# Fitting a minibinder to a GNAT acetyltransferase

The surface this binder covers mixes aromatic side chains with acidic and basic ones, spread over loops, strands and helices. It belongs to a GNAT family acetyltransferase from Roseobacteraceae, and the 87-residue minibinder meets it mainly through a long loop and the second helix that follows.

Target sequence: MSLSIRPISTEAALDLRHAVLWPDHPRDFSRVDQDDSATHFGAFQGDDLVCVVSLFNTPQGVQLRKFATLPQWQGQGIGSRMLRHVLYQFSDAPRIFLDARSEASGLYQRFGFRIYEDGVIKNGRPYCRMERLNQSVS

Starting binder: PRTKLERILDRLARQLRPGAEARYGPGPDDEEEELVRYLLRQARYIAEEEPELGLTEEEAKAAVLAAFAERHADSPVVQRVVRRLRQ

In silico complex, binder last:
């Protein structure tokens, strides 16, 4: 179908984060202090925003956060298309890293991310820390 | 009842529903880490946006933490965050 991916404002990203990640909390709950200096992408089905992700420049690399797809649009490859778009746009970045729930790591591994710390438990939930390095091949 | 500060704090604490499950996305910003940032931000807003209250950011933080600890006494995540931020 007609999916387009493009940069979006902080407020558009916040709307979808709120709807998907923390719908029972205040909208501001999902805000990140560095949102106004970050890059946000939205995936649109027609005029409808259905998926968002945010990229933050940090001293440790580009951090990918707040990757969320509306429930009715999940399982249709939209996340993979968004991740491909992000990796193309950030092809110069020496390092892109993220924290993922362990059950989501397979998506990132298919795109060249590797786990560099596993077995981390927060609030009873397992997660792992993943990174993708832009390295020269000899 | 009563004071403007108490009304603000009561509204903020009532809007939070601790234990709500994050649905999707790359973890692991769990509820605890988001709550830390959220409570500190609310304290800053009170100090900056309600100057007639005469509160420093630290005083506003103490008030926010007390209100959330009281309203959400049964929430382990709120209690952990309050303890963490009081140190």
């Amino acid at each position: 179908m007609s999916l387009s991916i493009r940069p979006i404002s902080t407020e558009a990203a916040l709307d979808l984060r709120h709807a998907v990640l923390w719908p029972d909390h205040p909208r501001d709950f999902s805000r990140v202090d560095q949102d106004d200096s970050a890059t946000h992408f939205g995936a649109f089905q027609g005029d409808d925003l259905v998926c968002v992700v945010s990229l933050f420049n940090t001293p440790q690399g580009v951090q990918l956060r707040k990757f969320a797809t509306l429930p009715q649009w999940q399982g249709q490859g939209i996340g993979s298309r968004m991740l491909r778009h992000v990796l193309y746009q950030f092809s110069d970045a020496p390092r892109i890293f993220l924290d993922a729930r362990s059950e989501a790591s397979g998506l990132y591994q298919r795109f060249g991310f590797r786990i560099y710390e596993d077995g981390v438990i927060k609030n009873g939930r397992p997660y792992c820390r993943m990174e993708r390095l832009n390295q020269s091949v000899s | 009842p009563r004071t403007k500060l108490e009304r603000i704090l009561d509204r903020l604490a009532r809007q939070l529903r601790p234990g709500a499950e994050a649905r999707y996305g790359p973890g692991p910003d769990d509820e605890e880490e988001e709550l830390v940032r959220y409570l500190l931000r609310q304290a800053r807003y009170i100090a900056e946006e309600e100057p007639e209250l005469g509160l420093t950011e630290e005083e506003a933080k103490a008030a926010v933490l007390a209100a959330f600890a009281e309203r959400h006494a049964d929430s382990p995540v709120v209690q952990r965050v309050v303890r963490r931020l009081r140190q």

All structures and binding effects here are computed predictions, and none has been measured. Each mutant is built on and compared with the baseline, the best design up to that point.

## 1. P26H/P28Y

Does P26H/P28Y show enhanced predicted affinity over the starting design?

Prediction: Yes, greatly enhanced.

In the binder's loop, Pro26 rests on target Phe67, and Pro28 on target Asp99 and Tyr127. The replacements keep these contacts and add backbone-to-backbone hydrogen bonds with target Phe67 and Asp99, plausibly because they supply the amide hydrogen that proline lacks. His26 also hydrogen-bonds to target Thr69 and Tyr108, and Tyr28 to the backbone of target Lys122. The pair shares the credit and becomes the baseline.

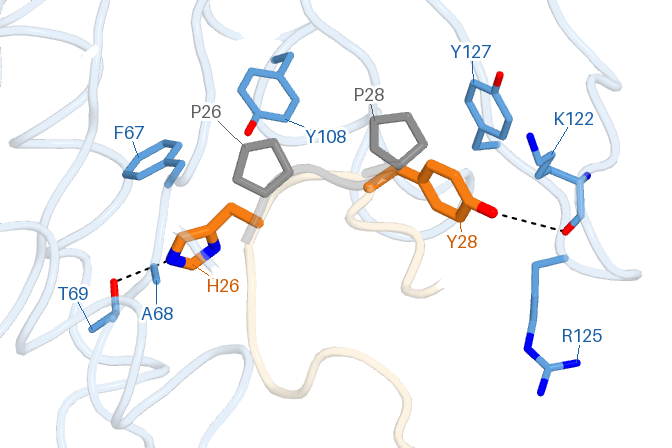
P26H/P28Y, with old side chains gray, new ones orange, and target residues including Phe67, Thr69, Lys122 and Tyr127 blue. Dashes in these pictures mark polar contacts in a single prediction; some don't hold up in repeat predictions, and the text doesn't count them.

## 2. G27P/E34D

Should G27P/E34D be considered a gain-of-binding mutant?

Prediction: No, it loses binding heavily.

Loop residue Gly27 lies close to several target residues, and proline there presses against target Phe67. In the second helix, Asp34 keeps the salt bridges of Glu34 to target Arg65 and Lys66. Proline may therefore be distorting the loop, though neither replacement is tested alone.

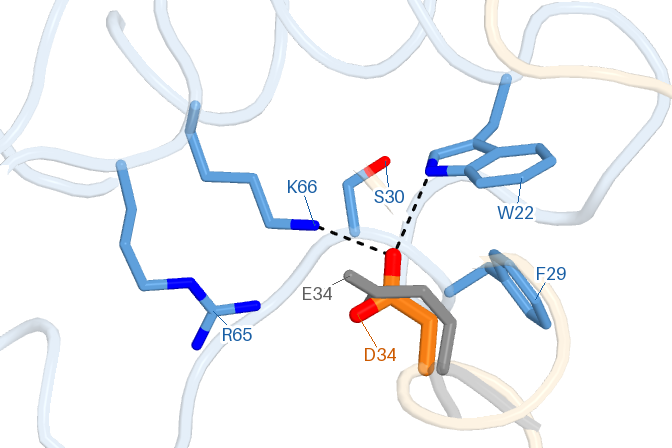
E34D beside target Trp22, Phe29, Arg65 and Lys66.

## 3. Y24S/G25A

What effect does Y24S/G25A have on binding?

Prediction: Neutral, with binding essentially unaltered.

Binder Tyr24 lies against target Pro71 and Gln74. Serine gives up that packing but hydrogen-bonds to the backbone of target Phe67, perhaps an even trade. Next along the loop, Ala25 only grazes the target, as glycine does. The baseline stays.

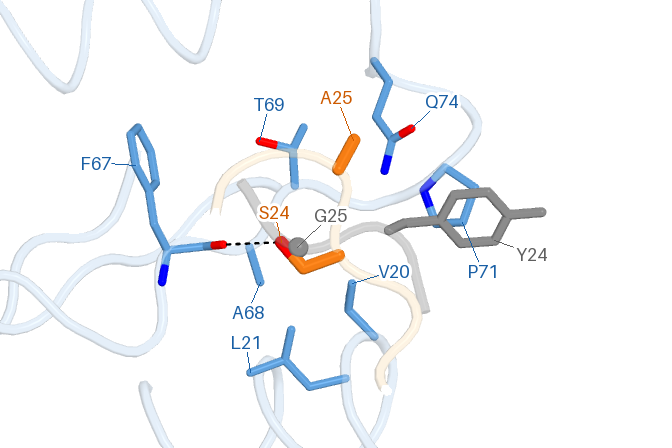
Y24S/G25A near target Phe67, Pro71 and Gln74.

## 4. R17Y/G27A

Where does R17Y/G27A land relative to the baseline?

Prediction: On par.

Binder loop residue Arg17 touches target Asp24 and makes a backbone hydrogen bond with target His25, while tyrosine hardly engages either. Ala27, like glycine, makes only light contact. The arginine seems dispensable and a methyl group tolerable at position 27, but neither replacement is kept.

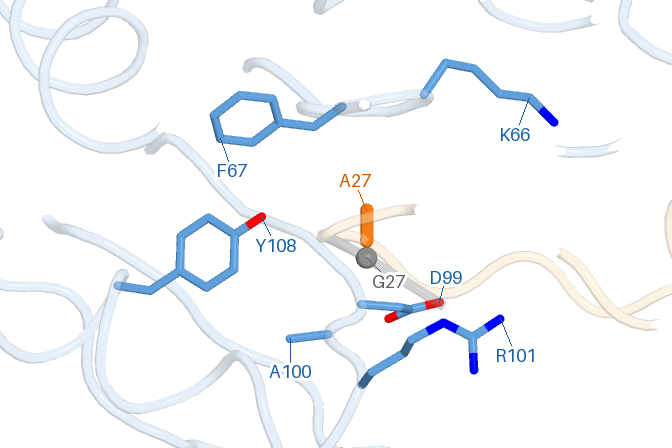
G27A among target Phe67, Asp99, Arg101 and Tyr108.

## 5. R23E/E34G

Is binding better after R23E/E34G, or not?

Prediction: Not better, but about unchanged.

Replacing the loop's Arg23 removes a backbone hydrogen bond with target Leu21, packing against target Pro23 and a salt bridge to target Asp24. Gly34 gives up the bridges to target Arg65 and Lys66. Binder Asp29 gains contacts with target Trp22 and Lys66, which may compensate, or the lost bridges may simply be worth little. The baseline stands.

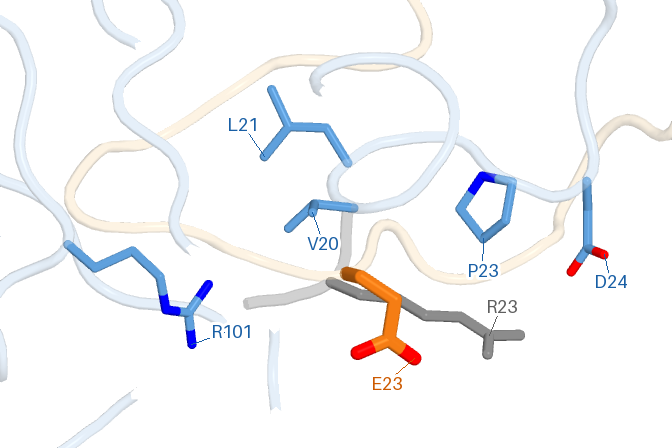
R23E near target Leu21, Pro23 and Asp24.

## 6. Y28V/E33Q

In which direction does Y28V/E33Q push binding?

Prediction: Sharply downward.

Binder Val28 still touches target Asp99, Ala100 and Tyr127, but both hydrogen bonds made by Tyr28 disappear. In the helix, neutral Gln33 loses the salt bridge from Glu33 to target Lys122. Both replacements loosen the hold around that lysine, so either could contribute.

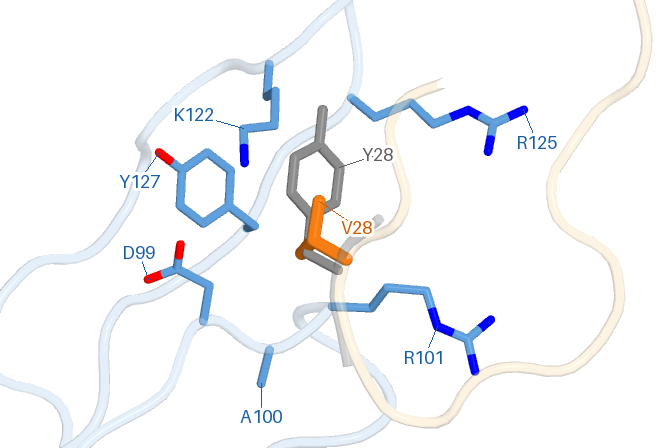
Y28V beside target Asp99, Ala100, Lys122 and Tyr127.

## 7. R23Y/E34W

Does R23Y/E34W show enhanced predicted affinity over the baseline?

Prediction: No, greatly diminished.

Bulky aromatics replace binder Arg23, which pairs with target Asp24, and binder Glu34, which pairs with target Arg65 and Lys66. The mutant cannot be placed reliably on the target, so its contacts are unknown. Since mutant 5 tolerates losing both original side chains, added bulk is a likelier cause than lost charge.

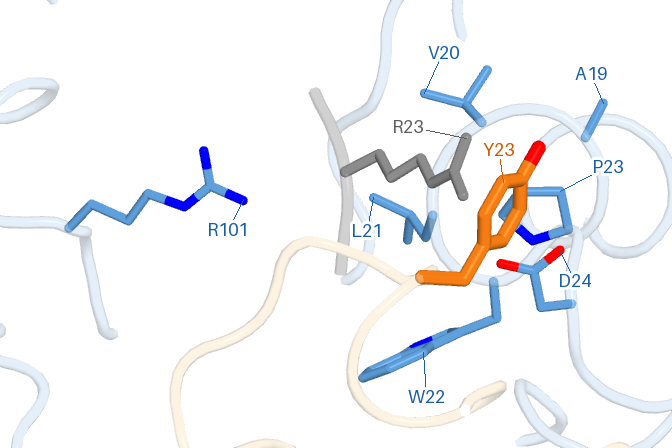
R23Y laid onto the baseline's pose, near target Leu21, Trp22, Pro23 and Asp24.

## 8. Q15G/R17K

Should Q15G/R17K count as a gain-of-binding mutant?

Prediction: Yes, it gains binding.

Gln15, in the binder's first helix, leans on target Pro26, which glycine scarcely reaches. Lys17 keeps the positive charge of Arg17 but largely lets go of target Asp24 and His25. These thinner contacts do not explain the gain. Both replacements join the baseline.

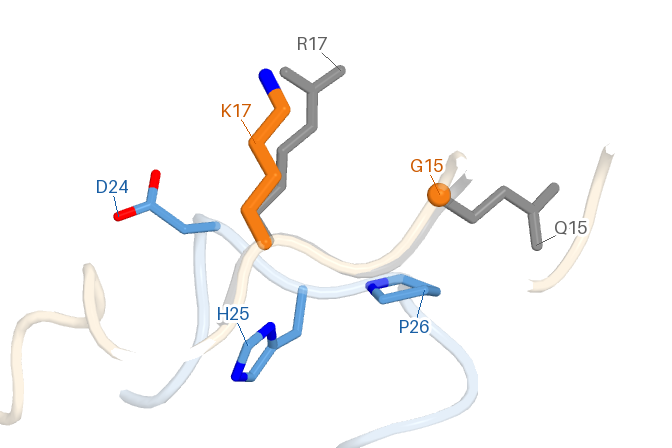
Q15G/R17K beside target Asp24, His25 and Pro26.

## 9. H26R/R37E

How does H26R/R37E affect binding?

Prediction: The effect is neutral.

Binder Arg26 keeps the backbone bond with target Phe67 and reaches target Leu107, but loses the bonds to target Thr69 and Tyr108. In the helix, Glu37 removes a positive charge near target Arg65 while placing a negative one near target Asp33. Paired replacements like these could both be harmless or could cancel out. The baseline is unchanged.

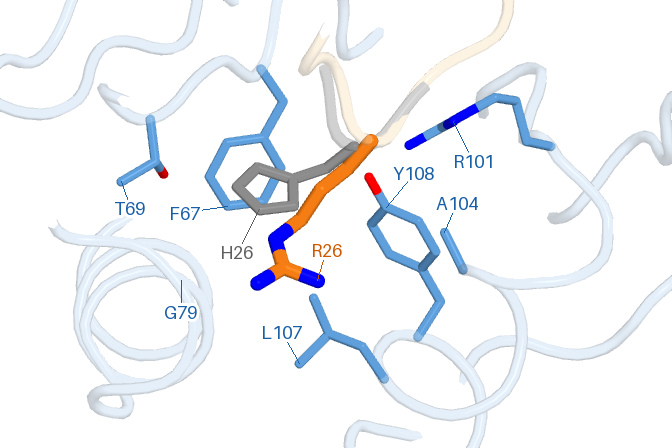
H26R among target Phe67, Thr69, Leu107 and Tyr108.

## 10. A22W/H26T

Where does A22W/H26T stand against the baseline?

Prediction: Below it.

Where the loop's Ala22 makes little contact, tryptophan spreads over target Leu21, Trp22 and Arg101. Binder Thr26 hydrogen-bonds to target Tyr108 and touches its helix, but lacks the bonds from His26 to target Phe67 and Thr69. Binder Glu21 also loses its salt bridge to target Arg125. The added packing apparently fails to cover these losses.

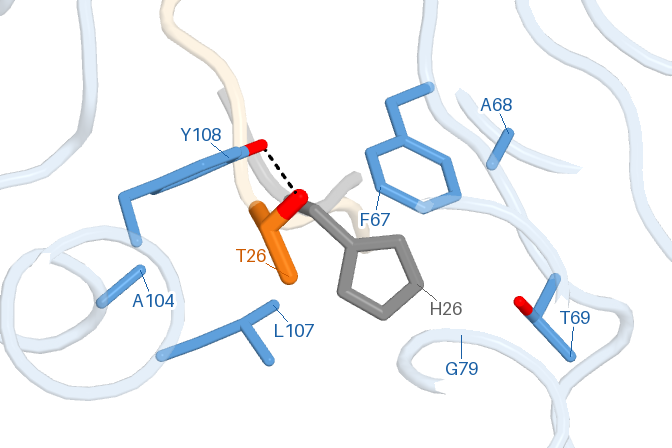
H26T near target Phe67, Thr69, Ala104, Leu107 and Tyr108.

## 11. K17L/E32T

Is binding better after K17L/E32T?

Prediction: No, it is worse.

Binder Lys17 and Glu32 only skim the target. Leu17 restores contacts with target Asp24 and His25, and Thr32, in the helix, hydrogen-bonds to target Asn123. However, binder Asp30 loses its salt bridge to target Lys122. That loss may matter, since the new contacts offer no explanation for the decline.

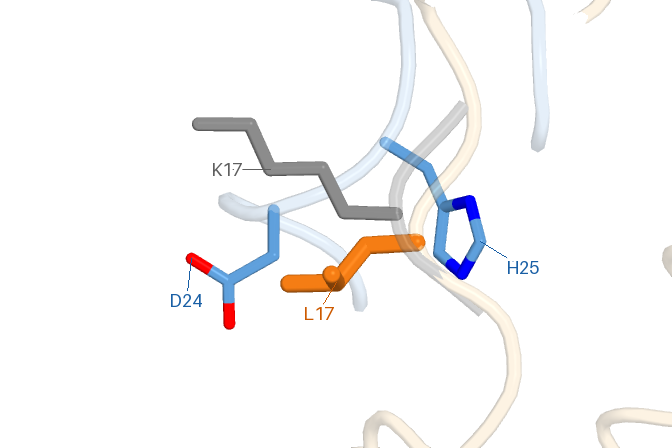
K17L beside target Asp24 and His25.

## 12. E34P

In which direction does E34P push binding?

Prediction: Downward.

Binder Pro34 still touches target Phe29 but cannot bridge to target Arg65 and Lys66. Glycine loses the same bridges in mutant 5 at no net cost, so the likelier problem is proline itself, which tends to disrupt a helical backbone.

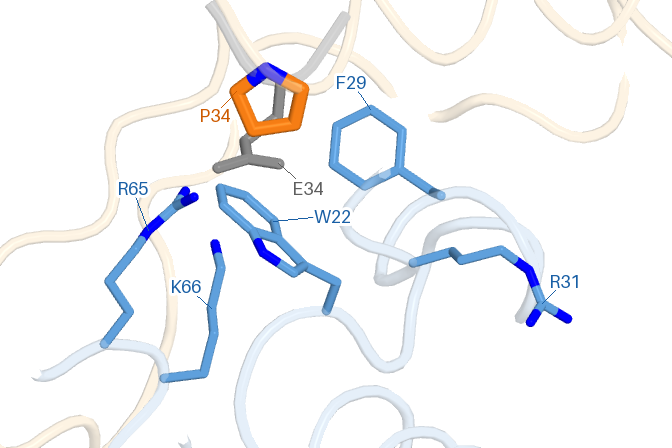
E34P near target Trp22, Phe29, Arg65 and Lys66.

## 13. E50D

Does E50D enhance predicted affinity over the baseline?

Prediction: No, it is comparable.

Position 50 sits in a binder loop beyond the second helix, and neither acid makes lasting contact with the target. Shortening it would be expected to matter little, and the baseline keeps Glu50.

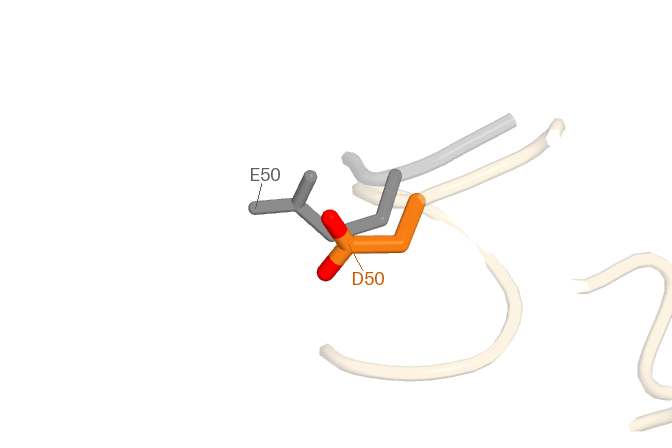
E50D, with no target residue close enough to draw.

## 14. R37E

Is R37E on its own a gain-of-binding mutant?

Prediction: Yes, it gains binding.

Binder Arg37 sits near the like charge of target Arg65. Glutamate removes that pairing and hydrogen-bonds to the backbone of target Asp33, which seems to outweigh bringing two acids together. R37E joins the baseline. In hindsight, H26R probably cancels this benefit in mutant 9.

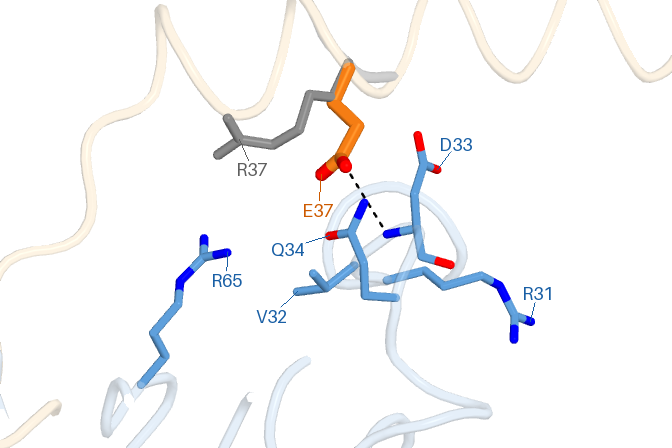
R37E beside target Arg31, Asp33 and Arg65.

## 15. Y28I

What is the effect of Y28I on binding?

Prediction: Very unfavourable, with binding suffering badly.

Binder Ile28 finds hydrophobic partners in target Leu64, Phe67 and Leu98, but loses the tyrosine's packing against target Tyr127 and its bonds to the backbones of target Asp99 and Lys122. Neighbouring binder residues Asp29 and Asp30 lose salt bridges too. This single replacement isolates the importance of Tyr28, whose ring and hydroxyl probably seat the loop in a way that isoleucine and valine cannot.

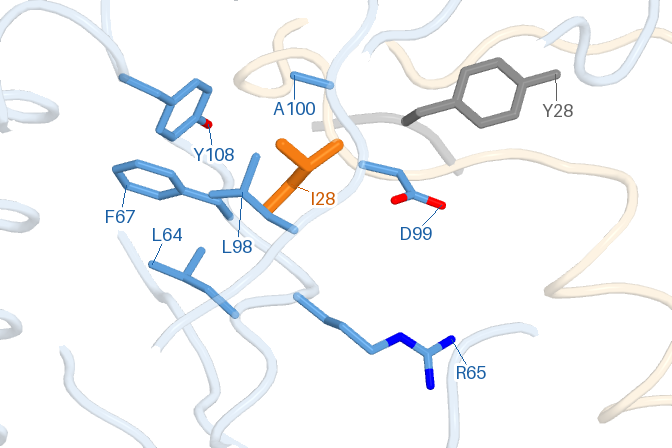
Y28I among target Leu64, Phe67, Leu98, Asp99 and Tyr108.

## 16. A22S/D30I

Where does A22S/D30I land relative to the baseline?

Prediction: Far below it.

Binder Ser22 touches target Trp22 just as alanine does. The larger change is at loop position 30, where aspartate bridges to target Lys122 and hydrogen-bonds to target Asn123. Isoleucine can do neither and lies against target Trp22 instead. D30I is the likelier culprit, though it is not isolated, and binder Arg23 and Tyr24 also lose backbone bonds.

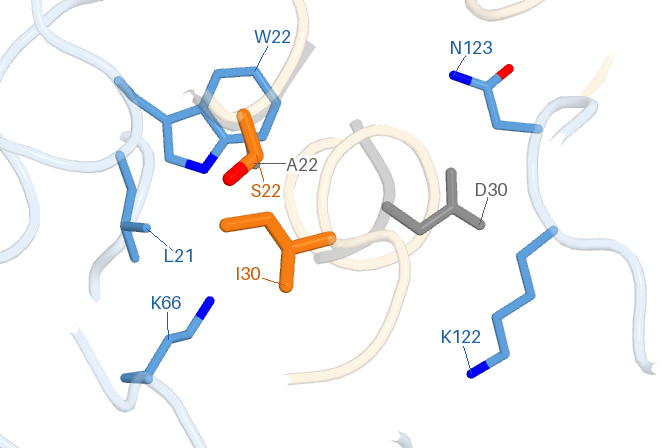
A22S/D30I near target Trp22, Lys122 and Asn123.

## 17. A22V/H26F

Is binding better after A22V/H26F, or not?

Prediction: It is much worse.

Binder Val22 adds contact with target Leu21. Phe26 keeps the backbone bond with target Phe67 but loses the bonds to target Thr69 and Tyr108. A ring without histidine's polar nitrogens seems insufficient here, although extra bulk at position 22 may also hurt.

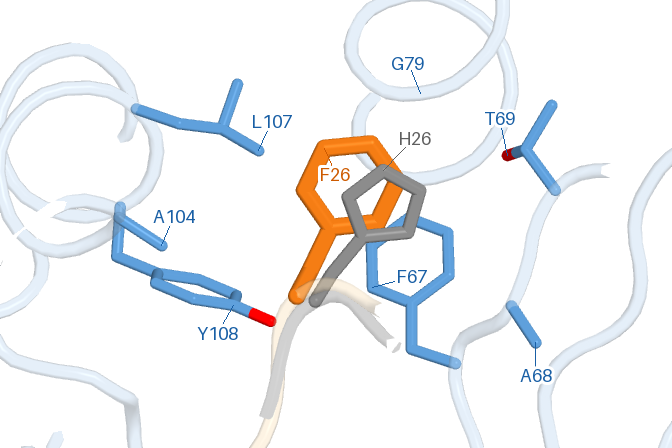
H26F among target Phe67, Thr69, Gly79, Leu107 and Tyr108.

## 18. L16Q/R41Y

Which way does L16Q/R41Y push binding?

Prediction: Steeply downward.

From the binder's second helix, Arg41 bridges to target Asp28 and Asp33, whereas uncharged tyrosine retains only the contact with target Arg31. In the loop, Leu16 covers target His25 and Phe29, while polar glutamine touches only the latter. Lost charge pairing and poorer packing may both contribute.

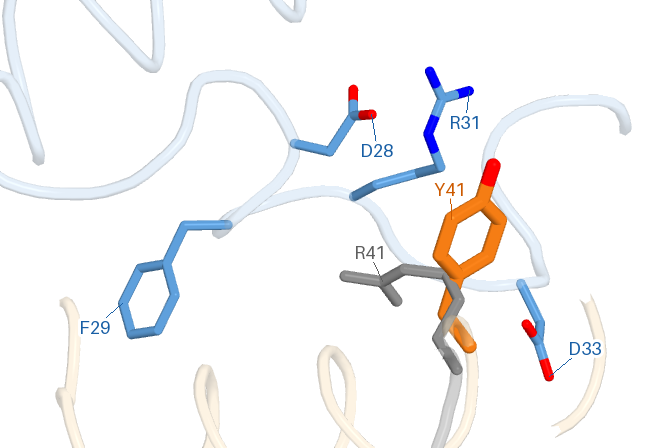
R41Y beside target Asp28, Phe29, Arg31 and Asp33.

## The resulting design

The best design overall is mutant 14, which carries Q15G/R17K/P26H/P28Y/R37E and is predicted to bind far better than the start.

Final binder: PRTKLERILDRLARGLKPGAEARYGHGYDDEEEELVEYLLRQARYIAEEEPELGLTEEEAKAAVLAAFAERHADSPVVQRVVRRLRQ

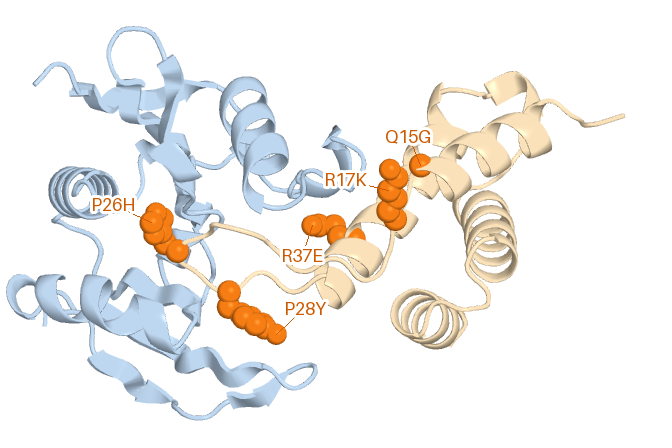
The final complex, with the target pale blue, the binder pale orange, and side chains that differ from the start as orange spheres.

## What this target wants from a binder

The predictions favour a loop that combines ring packing with hydrogen bonds to the target's backbone. The clearest case is tyrosine at binder position 28, against target Asp99, Lys122 and Tyr127. Histidine appears best among the residues tried at position 26, where it engages target Phe67, Thr69 and Tyr108.

Around these anchors, the models favour matching the local charge, with glutamate over arginine at binder position 37, where arginine sits near target Arg65. Paired replacements suggest keeping binder Asp30 for target Lys122 and Asn123, binder Arg41 for target Asp28 and Asp33, and hydrophobic binder Leu16 for target His25 and Phe29. Binder Gly15 and Lys17 are favoured together, for reasons the contacts leave open.

The predictions argue against branched aliphatic side chains at binder position 28 and proline at 34. With less certainty, they discourage proline at 27, larger residues at 22, and bulky aromatics at 23 and 34 together. Extra hydrophobic contact is repeatedly predicted to be a poor trade when it costs the loop its hydrogen bonds.